The site on this YCII-related domain-containing protein from Actinomycetes posed a mixed chemical problem. A binder had to cover a largely nonpolar, alanine-rich helical face while accommodating the charged and polar groups around it, which are costly to bury without a partner.

Target sequence: MTSFAVHYTYADRPESLDAVRPEHRAFLRALLEAGTLLASGPLVGPSTEQPAGEDGHEGDGTPGALLLVRGRDVADVLSVLDDDPFARAGLVAHRSVRRWDPVIGPFAS

Starting minibinder, 68 residues: SPLERARRIALRLVGEGSFWAARIFVRAFARNRLAELSDGREREAVERFRDDFLRRVDAADRRAALEQ

Predicted starting complex, target first:
Amino acid sequence: MTSFAVHYTYADRPESLDAVRPEHRAFLRALLEAGTLLASGPLVGPSTEQPAGEDGHEGDGTPGALLLVRGRDVADVLSVLDDDPFARAGLVAHRSVRRWDPVIGPFAS
Amino acid sequence: SPLERARRIALRLVGEGSFWAARIFVRAFARNRLAELSDGREREAVERFRDDFLRRVDAADRRAALEQ
Repeated sequence: MTSFAVHYTYADRPESLDAVRPEHRAFLRALLEAGTLLASGPLVGPSTEQPAGEDGHEGDGTPGALLLVRGRDVADVLSVLDDDPFARAGLVAHRSVRRWDPVIGPFAS
Repeated sequence: SPLERARRIALRLVGEGSFWAARIFVRAFARNRLAELSDGREREAVERFRDDFLRRVDAADRRAALEQ
């Protein structure tokens, strides 16, 4: 088991996001208590130094999230996160997963 | 023990009416523990907890739906 940084970019559907958010948070709390989720939170505002590219990813101020997740590999992490109510409702327009090896801070091994 | 803690959390989630969250928790807990355990008896205990709990949650969930 290693750690991964997951970035969500949400679909531009704020009312749908608001409606599903309680279930999304319940999902995340269950993963937190199971030890699968280390931390999560919304990414707000645009990147100060990287304007959005033509594909509209994280740098353009589109609402998103950072999730710090434990798993065996990228496929395992994606399989777990496929059960996220936001993902099941089609509200996650894009997600990226990279291995994250914390060396400083409360998550360092 | 990790199983005793997991049982308490799962039962709390059911008691709060969060059957779906209880399933998510139990599956995630078992997945994490089985990735760490090599001992066959410990692995079987985790698998039994997962399978027995999910069976009980399914029965409780169905009973609650019939009472609506």

All structures, and all verdicts on whether binding rose, fell or held, came from computation rather than measurement.

In the starting model, binder helix 2 laid W20, I24 and F25 along the target helix bearing F27, A30, L31 and A34, while binder helix 1 met target E33 through R5, I9 and R12. Each mutant was compared with the parent sequence, meaning the best design up to that point.

The first mutant combined L13→Y in helix 1 with R31→K in helix 2, and it scored above the start. L13 had made no lasting contact, whereas the tyrosine rested against target A30 and hydrogen-bonded to target E33. The lysine, like the arginine, formed a salt bridge with target D76 near the like-charged target R72, but gave up contact with target V80. Binder R5 lost its hydrogen bond to the target E33 backbone. Neither replacement could be credited alone, and both were carried forward.

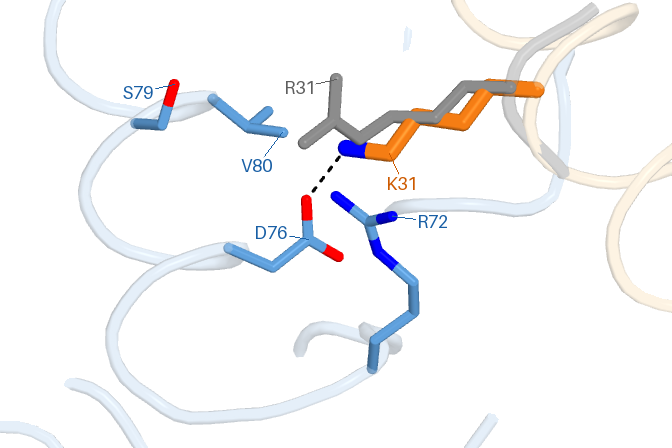
R31→K beside target R72, D76, S79 and V80, with the old side chain in gray, the new one in orange and target residues in blue. Throughout, dashed lines are the polar contacts of just the one model drawn; a bond that most other predictions lack is treated as absent in the text.

F25→M, in helix 2, was predicted to weaken binding. Methionine kept the phenylalanine's contacts with target E33 and A34 and added A30, while binder F29 settled against target A34. The added contacts did not explain the decline, though a flexible chain may cover this surface less well than a flat ring.

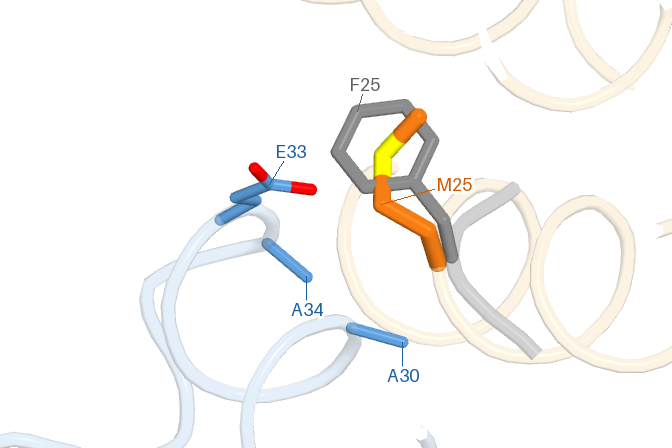
F25→M with target A30, E33 and A34.

Pairing F25→M with K31→R also scored below the parent sequence. Methionine again reached target A30, and arginine recovered target V80. Binder R5 regained its backbone hydrogen bond, binder F29 met target A34, and binder N32 touched target M1 but lost its bond to the target A34 backbone. Restoring arginine thus failed to rescue the methionine mutant.

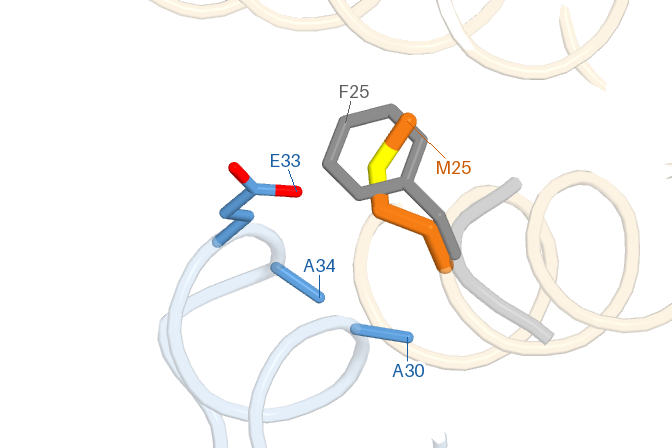
F25→M in the double mutant, next to target A30, E33 and A34.

A28→N, in helix 2, was predicted to strengthen binding. Alanine had only grazed target L31, A34 and T36, while asparagine sat against L31, and binder I24 gained contact with target D83. The longer side chain probably filled space that a methyl group had left open. N28 became part of the parent sequence.

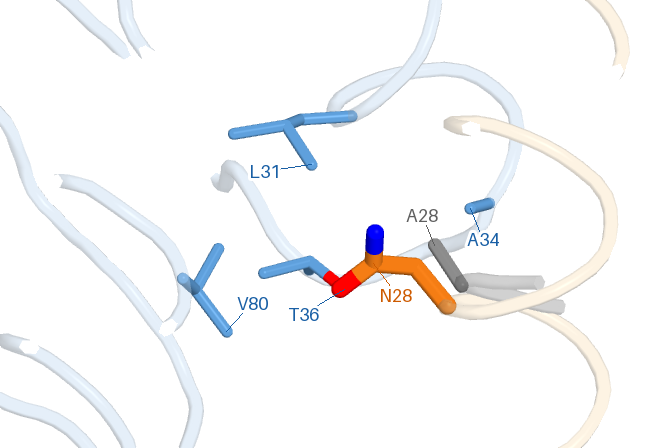
A28→N among target L31, A34, T36 and V80.

The helix 2 replacement I24→V scored level with the parent sequence and was not kept. Valine preserved the nonpolar contacts with target F27, A30 and L31 but no longer reached D83, suggesting that this outer contact contributed little.

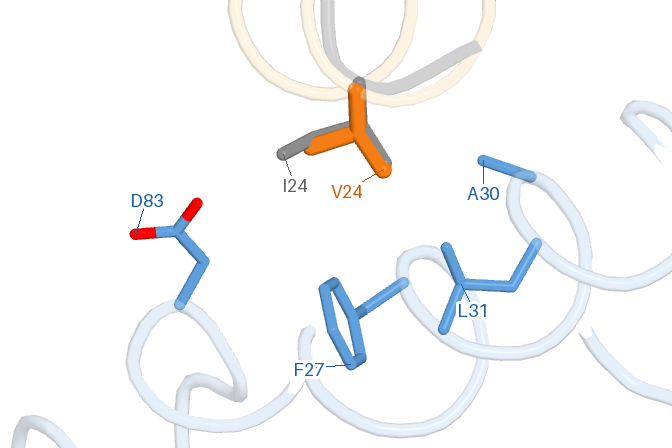
I24→V facing target F27, A30, L31 and D83.

Together, R7→E in helix 1 and F29→W in helix 2 were predicted to be harmless. Binder position 7 had no persistent target partner with either charge, and tryptophan leaned on target A34 as phenylalanine had. Neither replacement was retained.

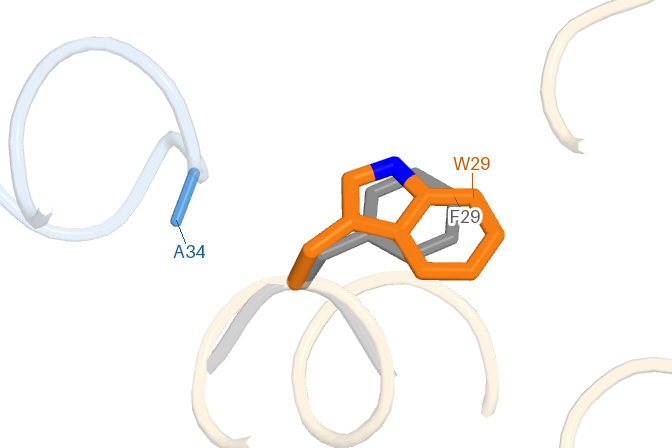
F29→W in the double mutant, beside target A34.

The mutant carrying F25→L and K31→R scored below the parent sequence. Leucine still touched target E33 and A34. Arginine kept the salt bridge to target D76 and added contact with target V80 and a hydrogen bond to the target R70 backbone. Binder Y13 shifted its packing from target A30 to E33, while binder R5 and N32 gained contacts. Loss of the ring at position 25 was a plausible cause, but it was not isolated.

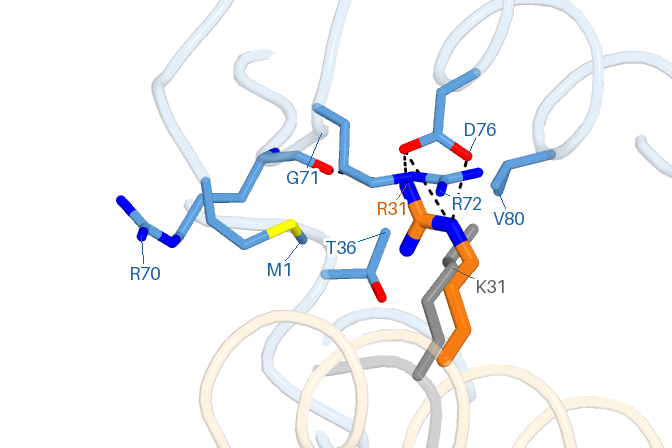
K31→R with nearby target residues including R70, R72, D76 and V80.

F25→W left predicted binding about unchanged and was not adopted. The indole covered target E33 and A34 and extended to A30, but binder Y13 lost target A30 and binder I24 lost target L31. The larger ring may have gained surface at its neighbours' expense.

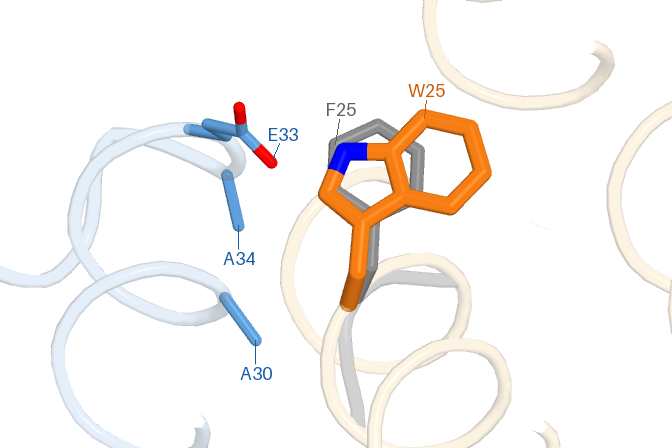
F25→W against target A30, E33 and A34.

On its own, F29→W scored about the same as the parent sequence, which stayed in place. Either ring contacted only target A34, so the extra bulk apparently found nothing more to cover.

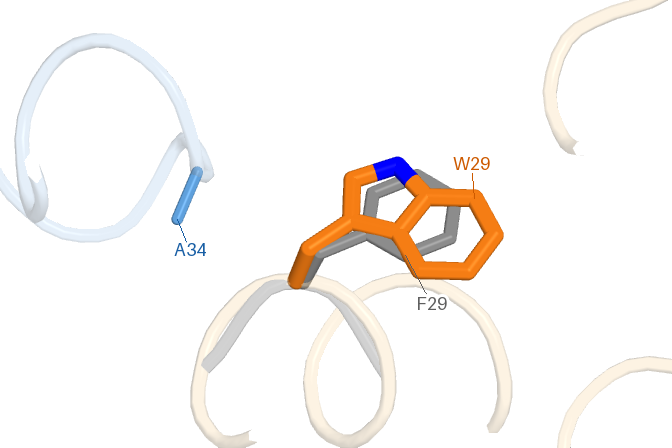
F29→W next to target A34.

F25→Y was predicted to be harmless. Tyrosine lay over target E33 and A34 as phenylalanine had, and its hydroxyl found no hydrogen-bond partner on the target. This fitted the idea that the ring was what mattered here. F25 remained.

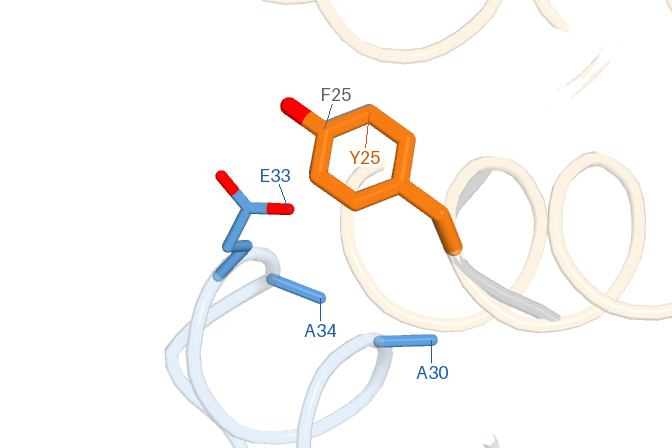
F25→Y alongside target A30, E33 and A34.

Combining I9→R in helix 1 with E36→Q in helix 2 was predicted to be harmful. I9 had only brushed target E33 in this parent sequence, whereas arginine lay against it and formed a salt bridge. Binder position 36 made no stable contact before or after. The contacts did not account for the result, and neither replacement could be blamed alone.

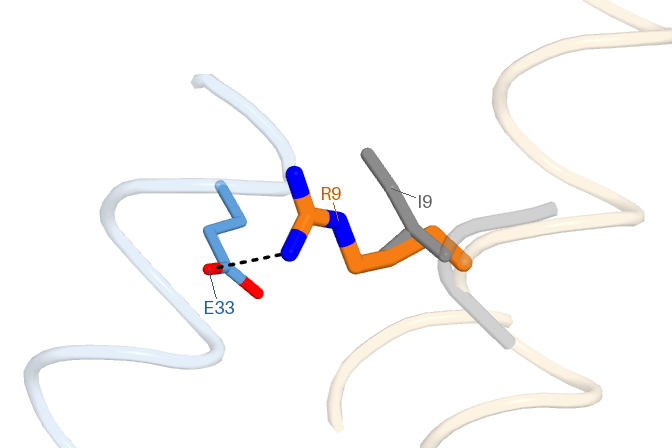
I9→R near target E33.

A21→L, in helix 2, scored above the parent sequence and was carried forward. Alanine had scarcely reached target A30, while leucine made contact with target A26. Binder R5 regained its hydrogen bond to the target E33 backbone, although binder I24 lost target A30 and L31. Extending nonpolar coverage along the target helix may have outweighed those losses.

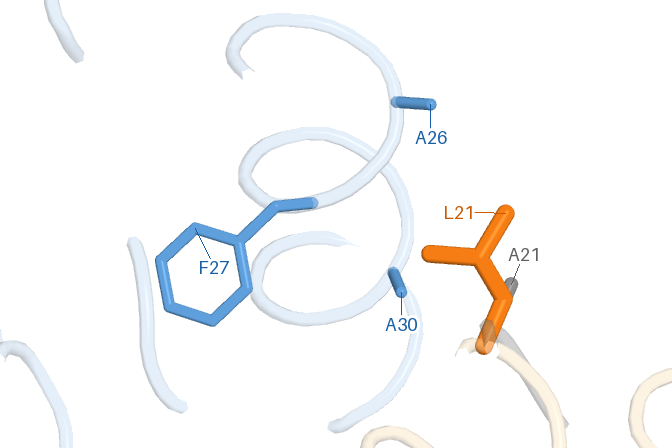
A21→L opposite target A26, F27 and A30.

W20→F, also in helix 2, made no clear difference to predicted binding. The smaller ring held on to target F27 but not P85, and binder I24 recovered target L31, perhaps in compensation. The parent sequence kept W20.

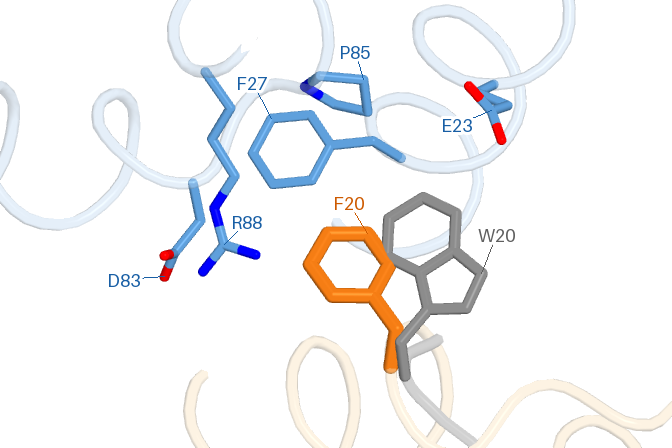
W20→F with target E23, F27, D83, P85 and R88.

The pair R5→K and F25→I was predicted to weaken binding. Lysine did not reproduce the arginine's hydrogen bond to the target E33 backbone, and isoleucine touched target A30 instead of E33 and A34. Binder N28 and F29 also lost their packing against target L31 and A34, respectively, while binder Y13 gained packing against target E33. Either replacement could have contributed.

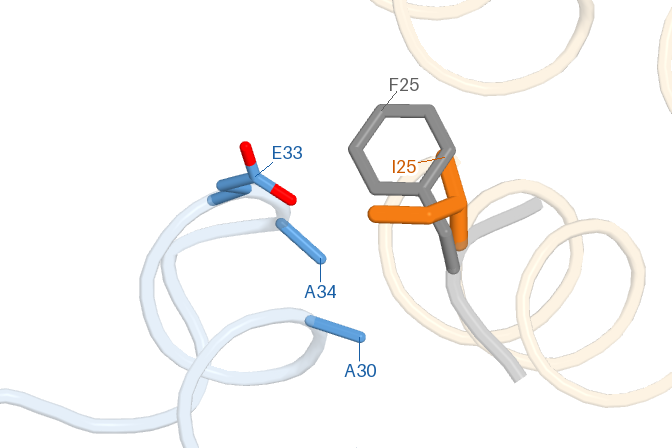
F25→I beside target A30, E33 and A34.

N32→T, in helix 2, scored on a par with the parent sequence and was not kept. Threonine maintained the hydrogen bond to target T36 and touched target G35, but lacked the bond to the target A34 backbone. Binder N28 lost a hydrogen bond that it had by then formed with target T36, and binder E36 gained a salt bridge with target R70. These changes seemed to balance.

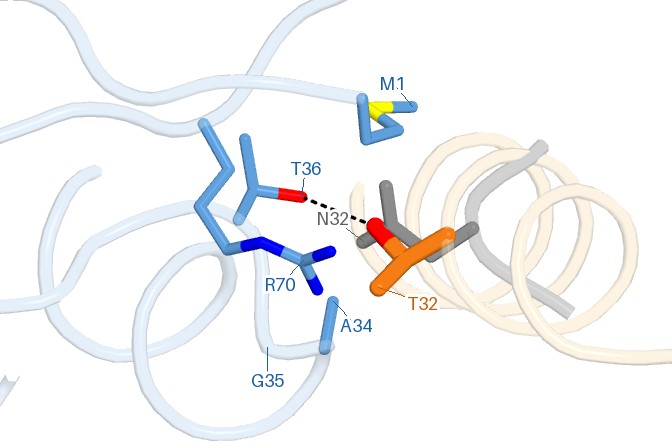
N32→T amid target M1, A34, G35, T36 and R70.

R62→A, in helix 3, was predicted to be harmless. Neither side chain engaged the target, and added packing of binder Y13 against target E33 brought no evident benefit. The parent sequence was unchanged.

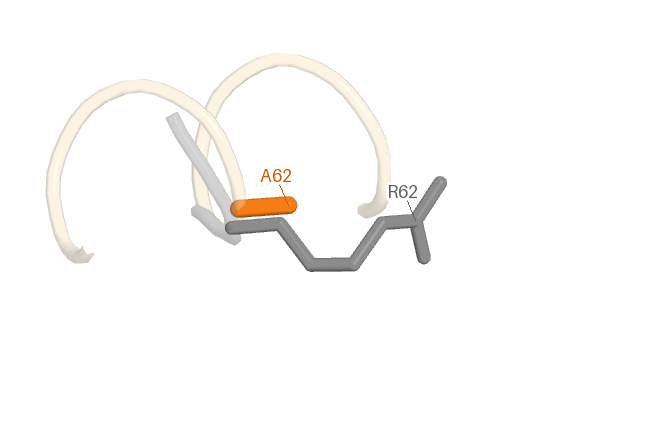
R62→A, with no target residue close enough to be drawn.

The N32→F mutant scored below the parent sequence. The ring rested on target G35 and R70 but could not replace the asparagine's hydrogen bonds to target T36 and the A34 backbone. Binder N28 again lost its bond to target T36. Since threonine had been tolerated, this position probably needed a compact polar side chain able to pair with target T36.

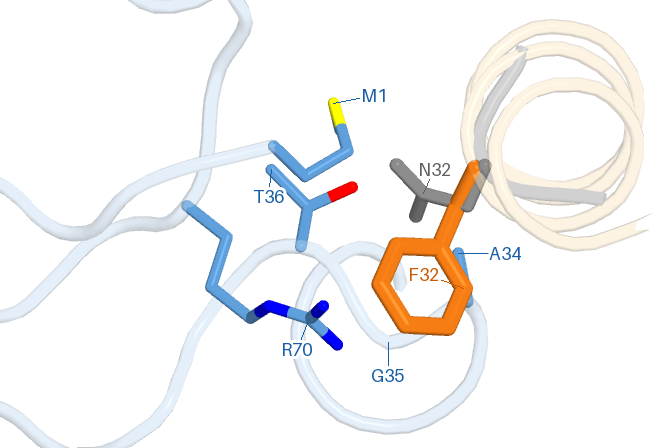
N32→F among target M1, A34, G35, T36 and R70.

The best design overall carried L13→Y, A21→L, A28→N and R31→K. It scored far above the start, and its interface was modelled with confidence.

Final sequence: SPLERARRIALRYVGEGSFWLARIFVRNFAKNRLAELSDGREREAVERFRDDFLRRVDAADRRAALEQ

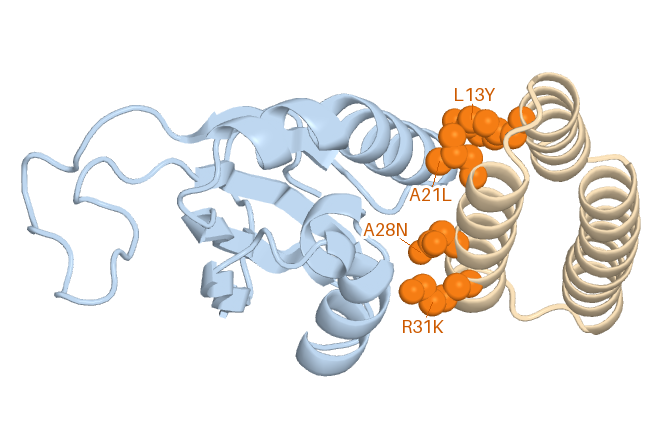
The whole final complex, with the target in pale blue, the binder in pale orange and side chains that differ from the start as orange spheres.

For this target, the predictions favored a nonpolar ridge on binder helix 2. It comprised an aromatic residue at position 20 against target F27, leucine at 21 reaching target A26, and isoleucine or valine at 24. Aromatic rings at binder positions 25 and 29 covered target A34, and enlarging them brought no gain. Toward the target loop, the preference turned to compact polar side chains, with asparagine at binder position 28 meeting target L31 and T36, and asparagine or threonine at 32 bonding to target T36.

Around that ridge, the favored design met target E33 with binder R5, I9, R12 and Y13, and target D76 with binder K31, although their individual contributions were not separated. The predictions argued against a bulky nonpolar ring at binder position 32 and against the I9→R and E36→Q combination. Most consistently, they disfavored mutants lacking an aromatic ring at position 25, though only methionine was tested there alone. Extra contacts were not in themselves a reliable sign of stronger predicted binding.